User: The target is an XRE family transcriptional regulator from Alphaproteobacteria: MKRTHPGALREILATNLRRIRAEKGLSQDALADLCEIDRTYISGVERGLRNVSIDTLERLATGLRLEPWLLIRRPDADR
The starting antibody Fv is: VH: QVQLQESGAEVMKPGASVKISCKATGYTRTSYMIEWMKQRPGGGLEYIGEIYLGNGVTYYNEKFKGKATFTADTSSNTAYMQLSSLTSEDSAVYYCARYRYMHFYWGQGTTLTVSS VL: DIELTQSPATLSVTPGDSVSLSCRASQSVSNHLHWYQQKSHEPPRLLIKYGKYPESGIPSRFSGSGSGTDFTLSINSVETEDFGMYFCGQTLQRQMTFGGGTKLEIK
How does it sit?

Advisor: All structures and outcomes here come from computation, not measurement. Numbering runs sequentially along each chain, and residues without VH or VL are the target's.

VH Glu35 and VH Glu50 form salt bridges with the loop residue Arg65, while CDR-H3 reaches from that loop to helical Glu58. CDR-L1 and CDR-L3 meet the helix bearing Glu23 and Lys24, and CDR-L2 lies along the stretch from Arg65 to Asp78.

User: Tell me what VL S30K does to affinity.

Advisor: It lowers predicted affinity. VL Ser30 in CDR-L1 hydrogen-bonds to Glu23. Lysine might seem a natural partner for that acid, but the mutant has no reliable pose to explain the loss. The starting design remains the current lead.

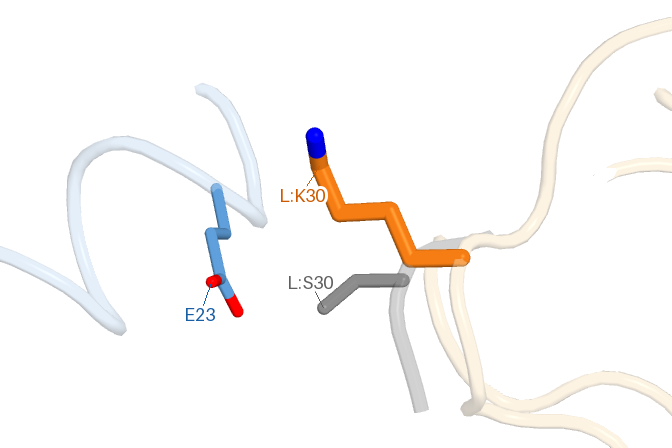
VL S30K beside Glu23, with the old side chain gray, the new one orange and target residues blue. Each close-up shows one of several predicted models, with close polar atoms joined by dashes; the text counts only contacts that most of the models share.

User: VH M33I/VL K52R: good idea or bad idea?

Advisor: Neither; predicted binding holds steady. VH Met33 in CDR-H1 has no stable contact, and isoleucine only grazes Thr62. In CDR-L2, VL Arg52 keeps lysine's positive charge and salt bridge to Asp78, adding some packing. Neither mutation is kept.

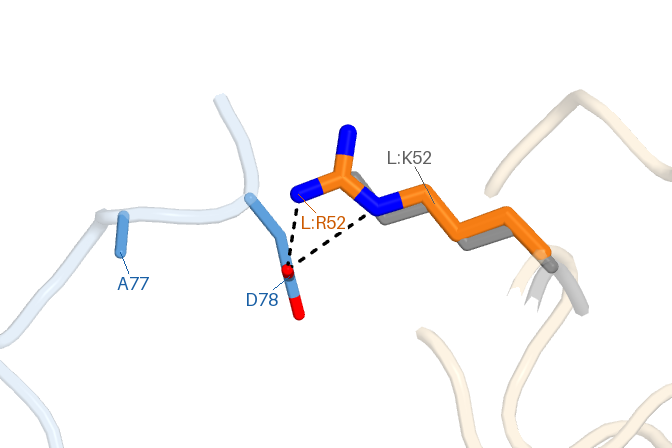
VL K52R with Ala77 and Asp78.

User: Is the binder improved by VH Y101L?

Advisor: It appears not; the prediction hardly moves. Leucine loses this CDR-H3 tyrosine's hydrogen bond to Glu58 but still packs against Glu58 and Pro68, suggesting that packing matters more than the hydroxyl. Tyrosine stays.

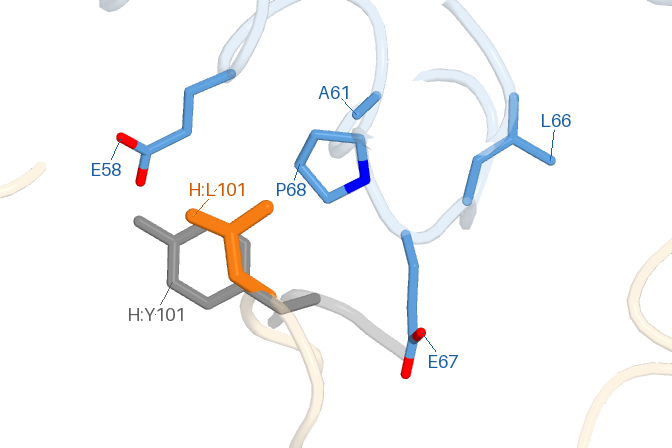
VH Y101L among Glu58, Ala61, Leu66, Glu67 and Pro68.

User: Will the target be bound less tightly after VH M33K?

Advisor: No, more tightly, by prediction. Where methionine has no lasting contact, lysine puts a positive charge near Arg65. That should repel, so the contacts don't account for the gain. This mutant becomes the current lead.

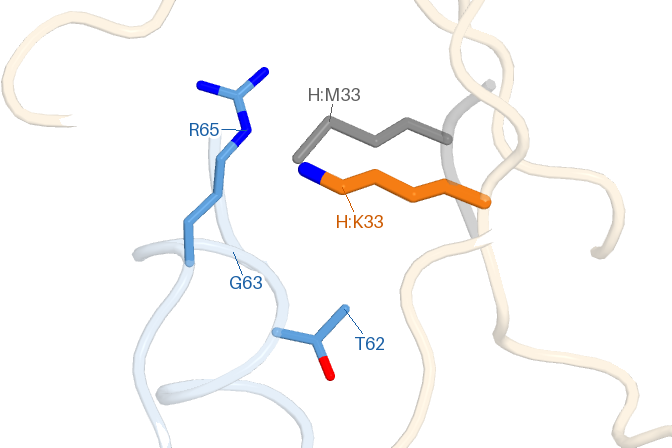
VH M33K near Thr62, Gly63 and Arg65.

User: What does VH M102I/VL M96L do to affinity?

Advisor: It raises predicted affinity. VH Met102 in CDR-H3 lies against Leu66, Glu67 and Pro68, whereas isoleucine packs on Arg65. VL Leu96 in CDR-L3 keeps methionine's contact with Arg65. Branched hydrophobic side chains may suit the aliphatic stem of that arginine.

Meanwhile, VH Lys33 leaves Arg65 and hydrogen-bonds to the Leu34 backbone, and VH Tyr101 regains contact with Glu58, though VH Tyr99 and VL Arg94 each lose a backbone hydrogen bond. Both mutations are kept, and their contributions can't be separated.

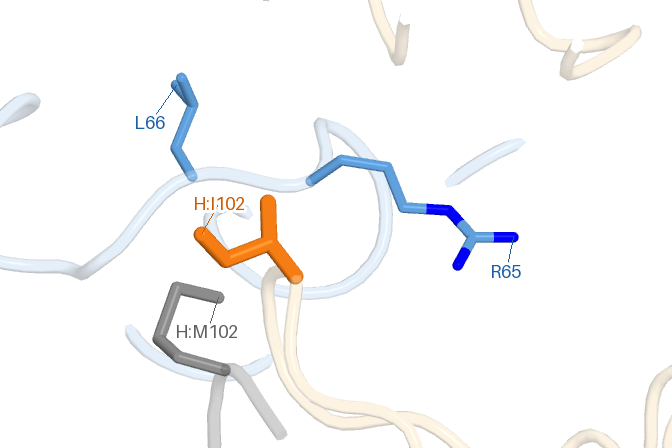
VH M102I with Arg65 and Leu66, the old binder laid onto the new pose.

User: Is VL H32Y a good idea?

Advisor: Yes, predicted affinity rises. Tyrosine preserves this CDR-L1 histidine's hydrogen bond to Glu23 and adds packing against Glu23 and Lys24. The larger ring probably covers the helix better, even though VL Leu92 loses its packing on Glu23. It joins the current lead.

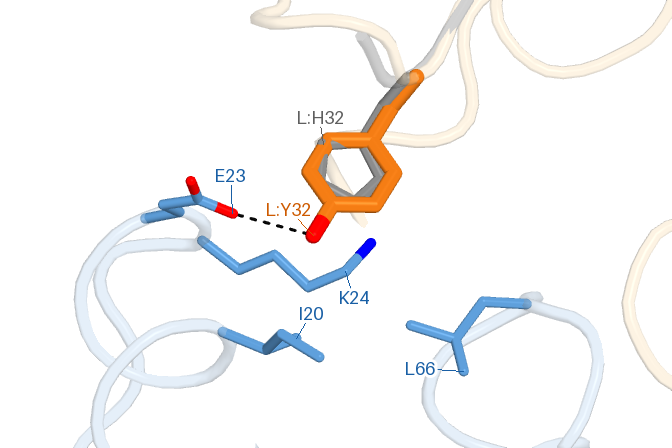
VL H32Y with Ile20, Glu23, Lys24 and Leu66.

User: Does VH Y99P/VL S30I improve the binder?

Advisor: It appears so in the prediction. VH Tyr99 in CDR-H3 packs against Thr62 and Arg65; proline keeps only Thr62 and may stiffen the loop. VL Ser30 by now just brushes Glu23, while isoleucine rests firmly against it.

Elsewhere, VH Phe104 packs on Arg65 and VH Tyr101 loses Leu66 and Glu67. VH Tyr52 takes up a hydrogen bond to the Leu34 backbone as VH Lys33 gives one up and returns toward Arg65. Both mutations carry forward, with neither tested alone.

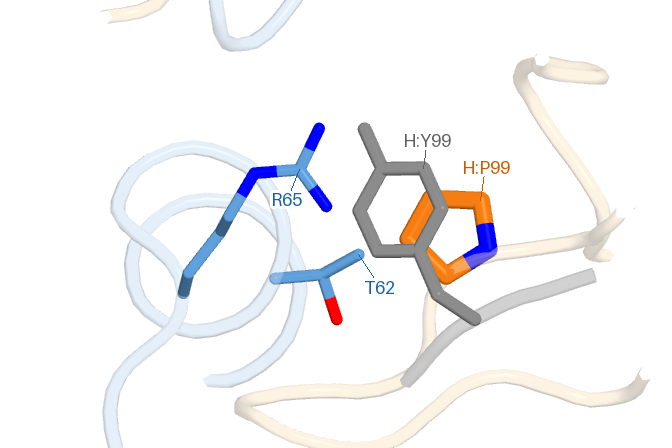
VH Y99P beside Thr62 and Arg65.

User: Will binding be looser after VH Y101V/VL R94N?

Advisor: Yes, it is predicted to be far looser, and the pose changes. VH Tyr101 packs against Glu58, Ala61, Thr62 and Pro68, with hydrogen bonds to Glu58 and Thr62. Valine instead sits against Cys35, Glu36, Arg59 and Thr62, making a backbone hydrogen bond with Leu34. In CDR-L3, VL Arg94 packs on Leu34, whereas asparagine pairs backbone to backbone with Arg65.

Valine may be too short for a site that accepts leucine, but either mutation could be responsible. Both are dropped.

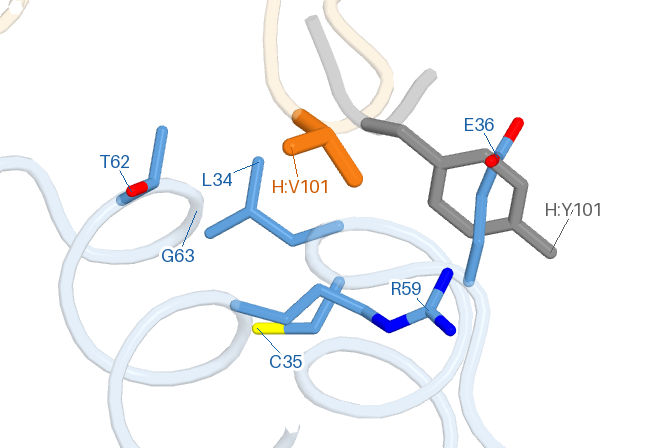
VH Y101V with Leu34, Cys35, Glu36, Arg59 and Thr62, the old binder laid onto the new pose.

User: Tell me how VL Y53T affects affinity.

Advisor: Predicted affinity goes up. VL Tyr53 in CDR-L2 has by now lost its starting contacts, and threonine makes no stable ones either. Nearby VL Tyr50, however, gains a hydrogen bond and packing with Glu67, so removing the ring may help indirectly. The current lead takes the threonine.

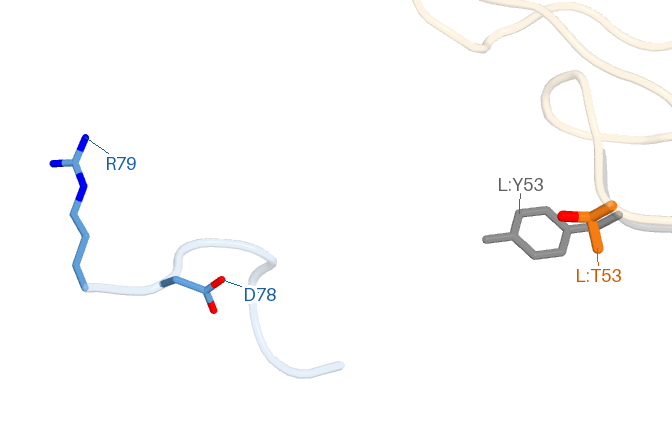
VL Y53T with Asp78 and Arg79.

User: VL Y32R/L92V: good or bad for binding?

Advisor: Bad; predicted binding drops. VL Arg32 forms a salt bridge with Glu23 and touches Leu66, but gives up tyrosine's packing on Glu23 and Lys24. In CDR-L3, VL Val92 has a backbone hydrogen bond to Lys24 in place of leucine's packing. The lost coverage of this helix plausibly outweighs the new charge pair. Neither is kept.

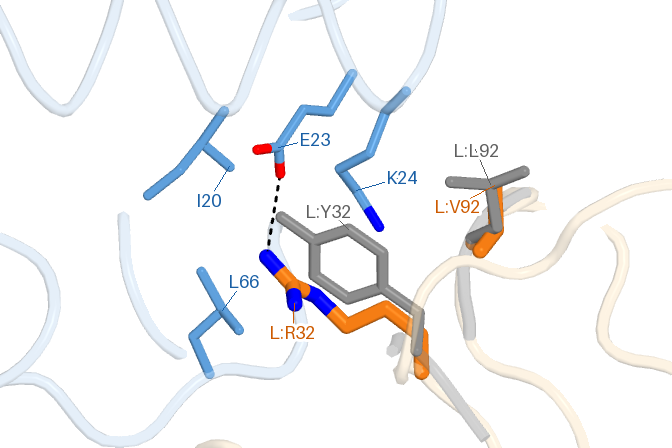
VL Y32R/L92V with Ile20, Glu23, Lys24 and Leu66.

User: Is VH F104L an improvement?

Advisor: Apparently not; predicted binding is about the same. At this CDR-H3 position, phenylalanine now only skims Arg65, as does leucine, so there is probably little to gain or lose. Phenylalanine stays.

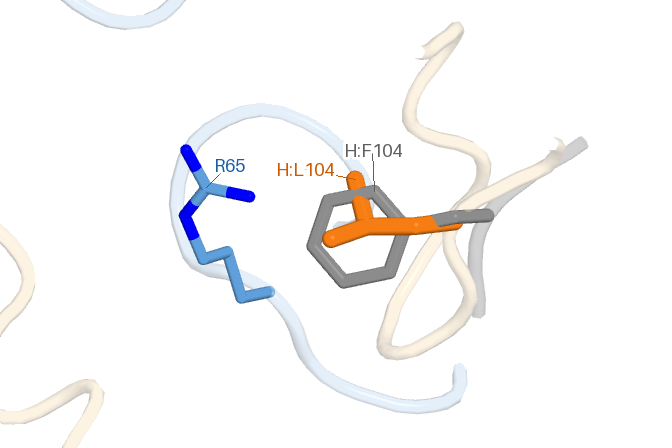
VH F104L beside Arg65.

User: Is the target held less tightly after VL I30N?

Advisor: No, about equally tightly in the model. Asparagine reduces isoleucine's packing on Glu23 to a light touch, which suggests that this contact contributes little. The current lead keeps isoleucine.

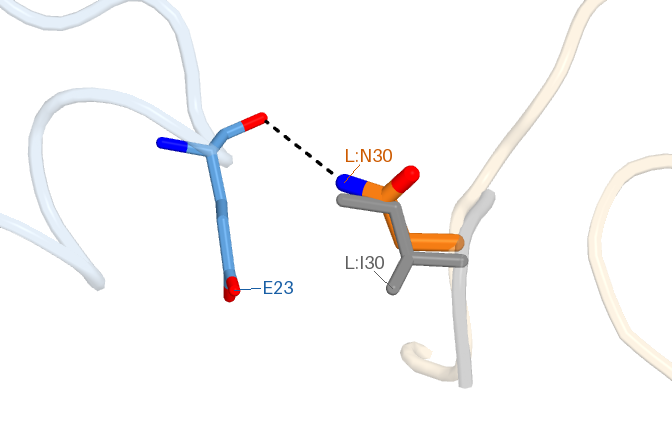
VL I30N beside Glu23.

User: What happens to affinity with VH Y101F/VL Y50F?

Advisor: It is predicted to stay about level. Each ring loses its hydroxyl. VH Phe101 drops the hydrogen bond to Glu58 but keeps its packing on Glu58, Ala61 and Pro68 and its backbone bond to Thr62. VL Phe50 loses the hydrogen bonds and packing with Glu67, lying against Leu66 and Leu70.

VL Lys49 also stops packing on Glu67, but VH Arg100 gains a salt bridge with Glu58 and VH Ile102 packs on Arg65, which may compensate. Both tyrosines stay.

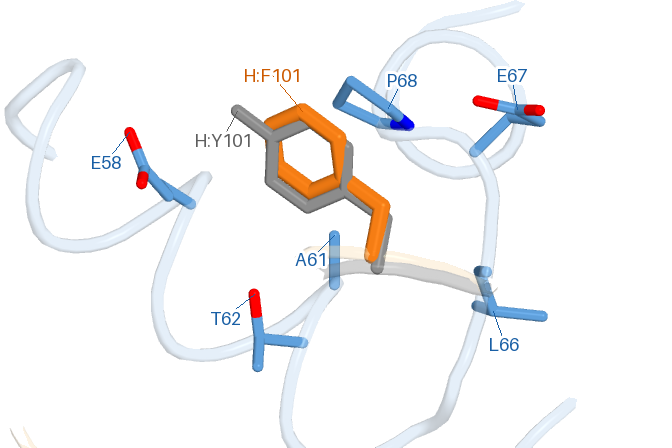
VH Y101F with Glu58, Ala61, Thr62 and Pro68.

User: Is VH K33Y/VL L92R a good idea or a bad one?

Advisor: A bad one, as predicted affinity falls. In the current lead, VH Lys33 again hydrogen-bonds to the Leu34 backbone; tyrosine bonds to the Asp33 backbone instead and packs on Glu36. VL Arg92 trades leucine's packing on Lys24 for a hydrogen bond to the Glu23 backbone.

Both mutants that replace VL Leu92 lose that packing and fare worse, though each has a second mutation that could be the cause. This pair is discarded.

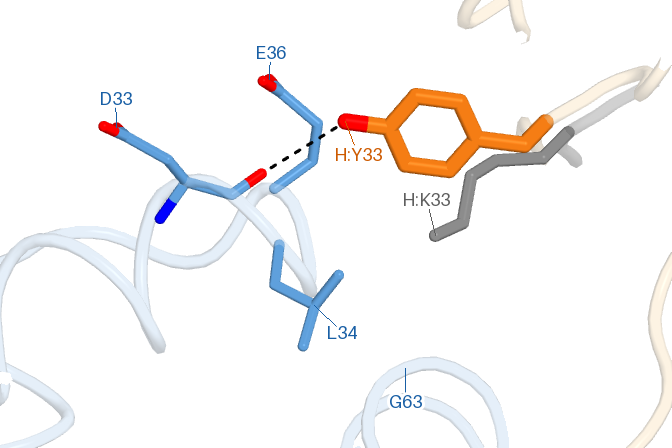
VH K33Y with Asp33, Leu34, Glu36 and Gly63.

User: Is the binder improved by VH I102F?

Advisor: It appears not; predicted binding worsens. Isoleucine lightly touches Arg65, Leu66 and Glu67, and phenylalanine just the first two. VH Tyr101 exchanges packing on Ala61 for Glu67, and VL Tyr50 loses its packing on Glu67, so the bulky ring may unsettle its neighbours. Isoleucine stays.

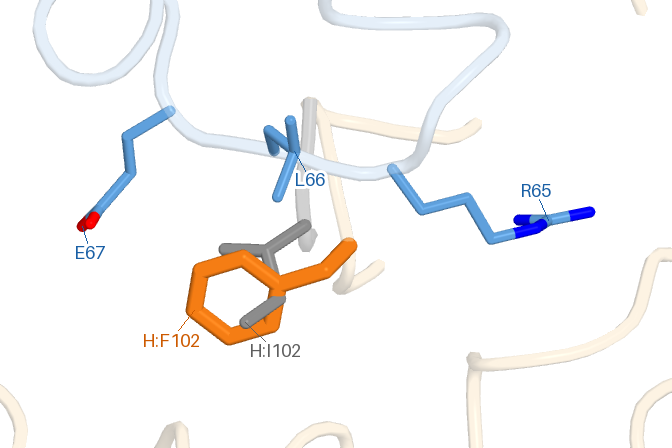
VH I102F with Arg65, Leu66 and Glu67.

User: Which design is best overall, and what does this target want?

Advisor: The best carries VH M33K/Y99P/M102I and VL S30I/H32Y/Y53T/M96L. It has a confidently modelled interface and is predicted to bind far better than the start.

Its sequence is: VH: QVQLQESGAEVMKPGASVKISCKATGYTRTSYKIEWMKQRPGGGLEYIGEIYLGNGVTYYNEKFKGKATFTADTSSNTAYMQLSSLTSEDSAVYYCARPRYIHFYWGQGTTLTVSS VL: DIELTQSPATLSVTPGDSVSLSCRASQSVINYLHWYQQKSHEPPRLLIKYGKTPESGIPSRFSGSGSGTDFTLSINSVETEDFGMYFCGQTLQRQLTFGGGTKLEIK

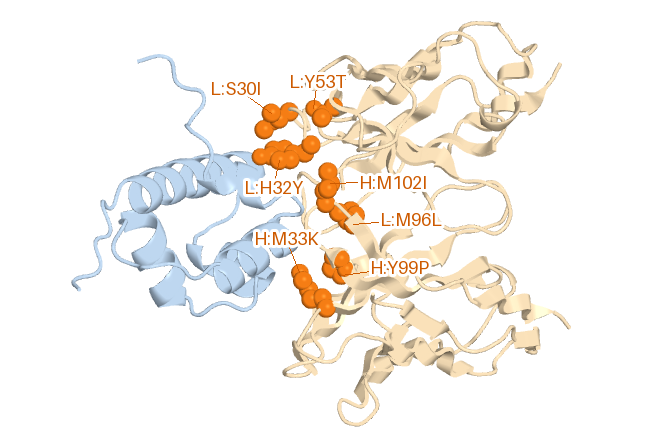
The final complex, with the target pale blue, the binder pale orange and side chains that differ from the start as orange spheres.

The predictions favor covering the Glu23 and Lys24 helix with an aromatic ring at VL 32 and, less certainly, leucine at VL 92. At VH 101 they favor a sizeable hydrophobic side chain against Glu58 and Pro68, with the hydroxyl optional. Arg65 is held by the acid of VH Glu35 and the aliphatic VL Leu96, while VL Lys49 and VL Tyr50 engage Glu67. Lysine is favored at VH 33, near the Leu34 backbone, as is the small threonine at VL 53. VH Pro99 and VH Ile102 each help as part of a pair.

The predictions argue against lysine at VL 30, phenylalanine at VH 102, and the combinations VL Y32R/L92V, VH K33Y/VL L92R and especially VH Y101V/VL R94N. Around Glu23, they favor close packing over added positive charge.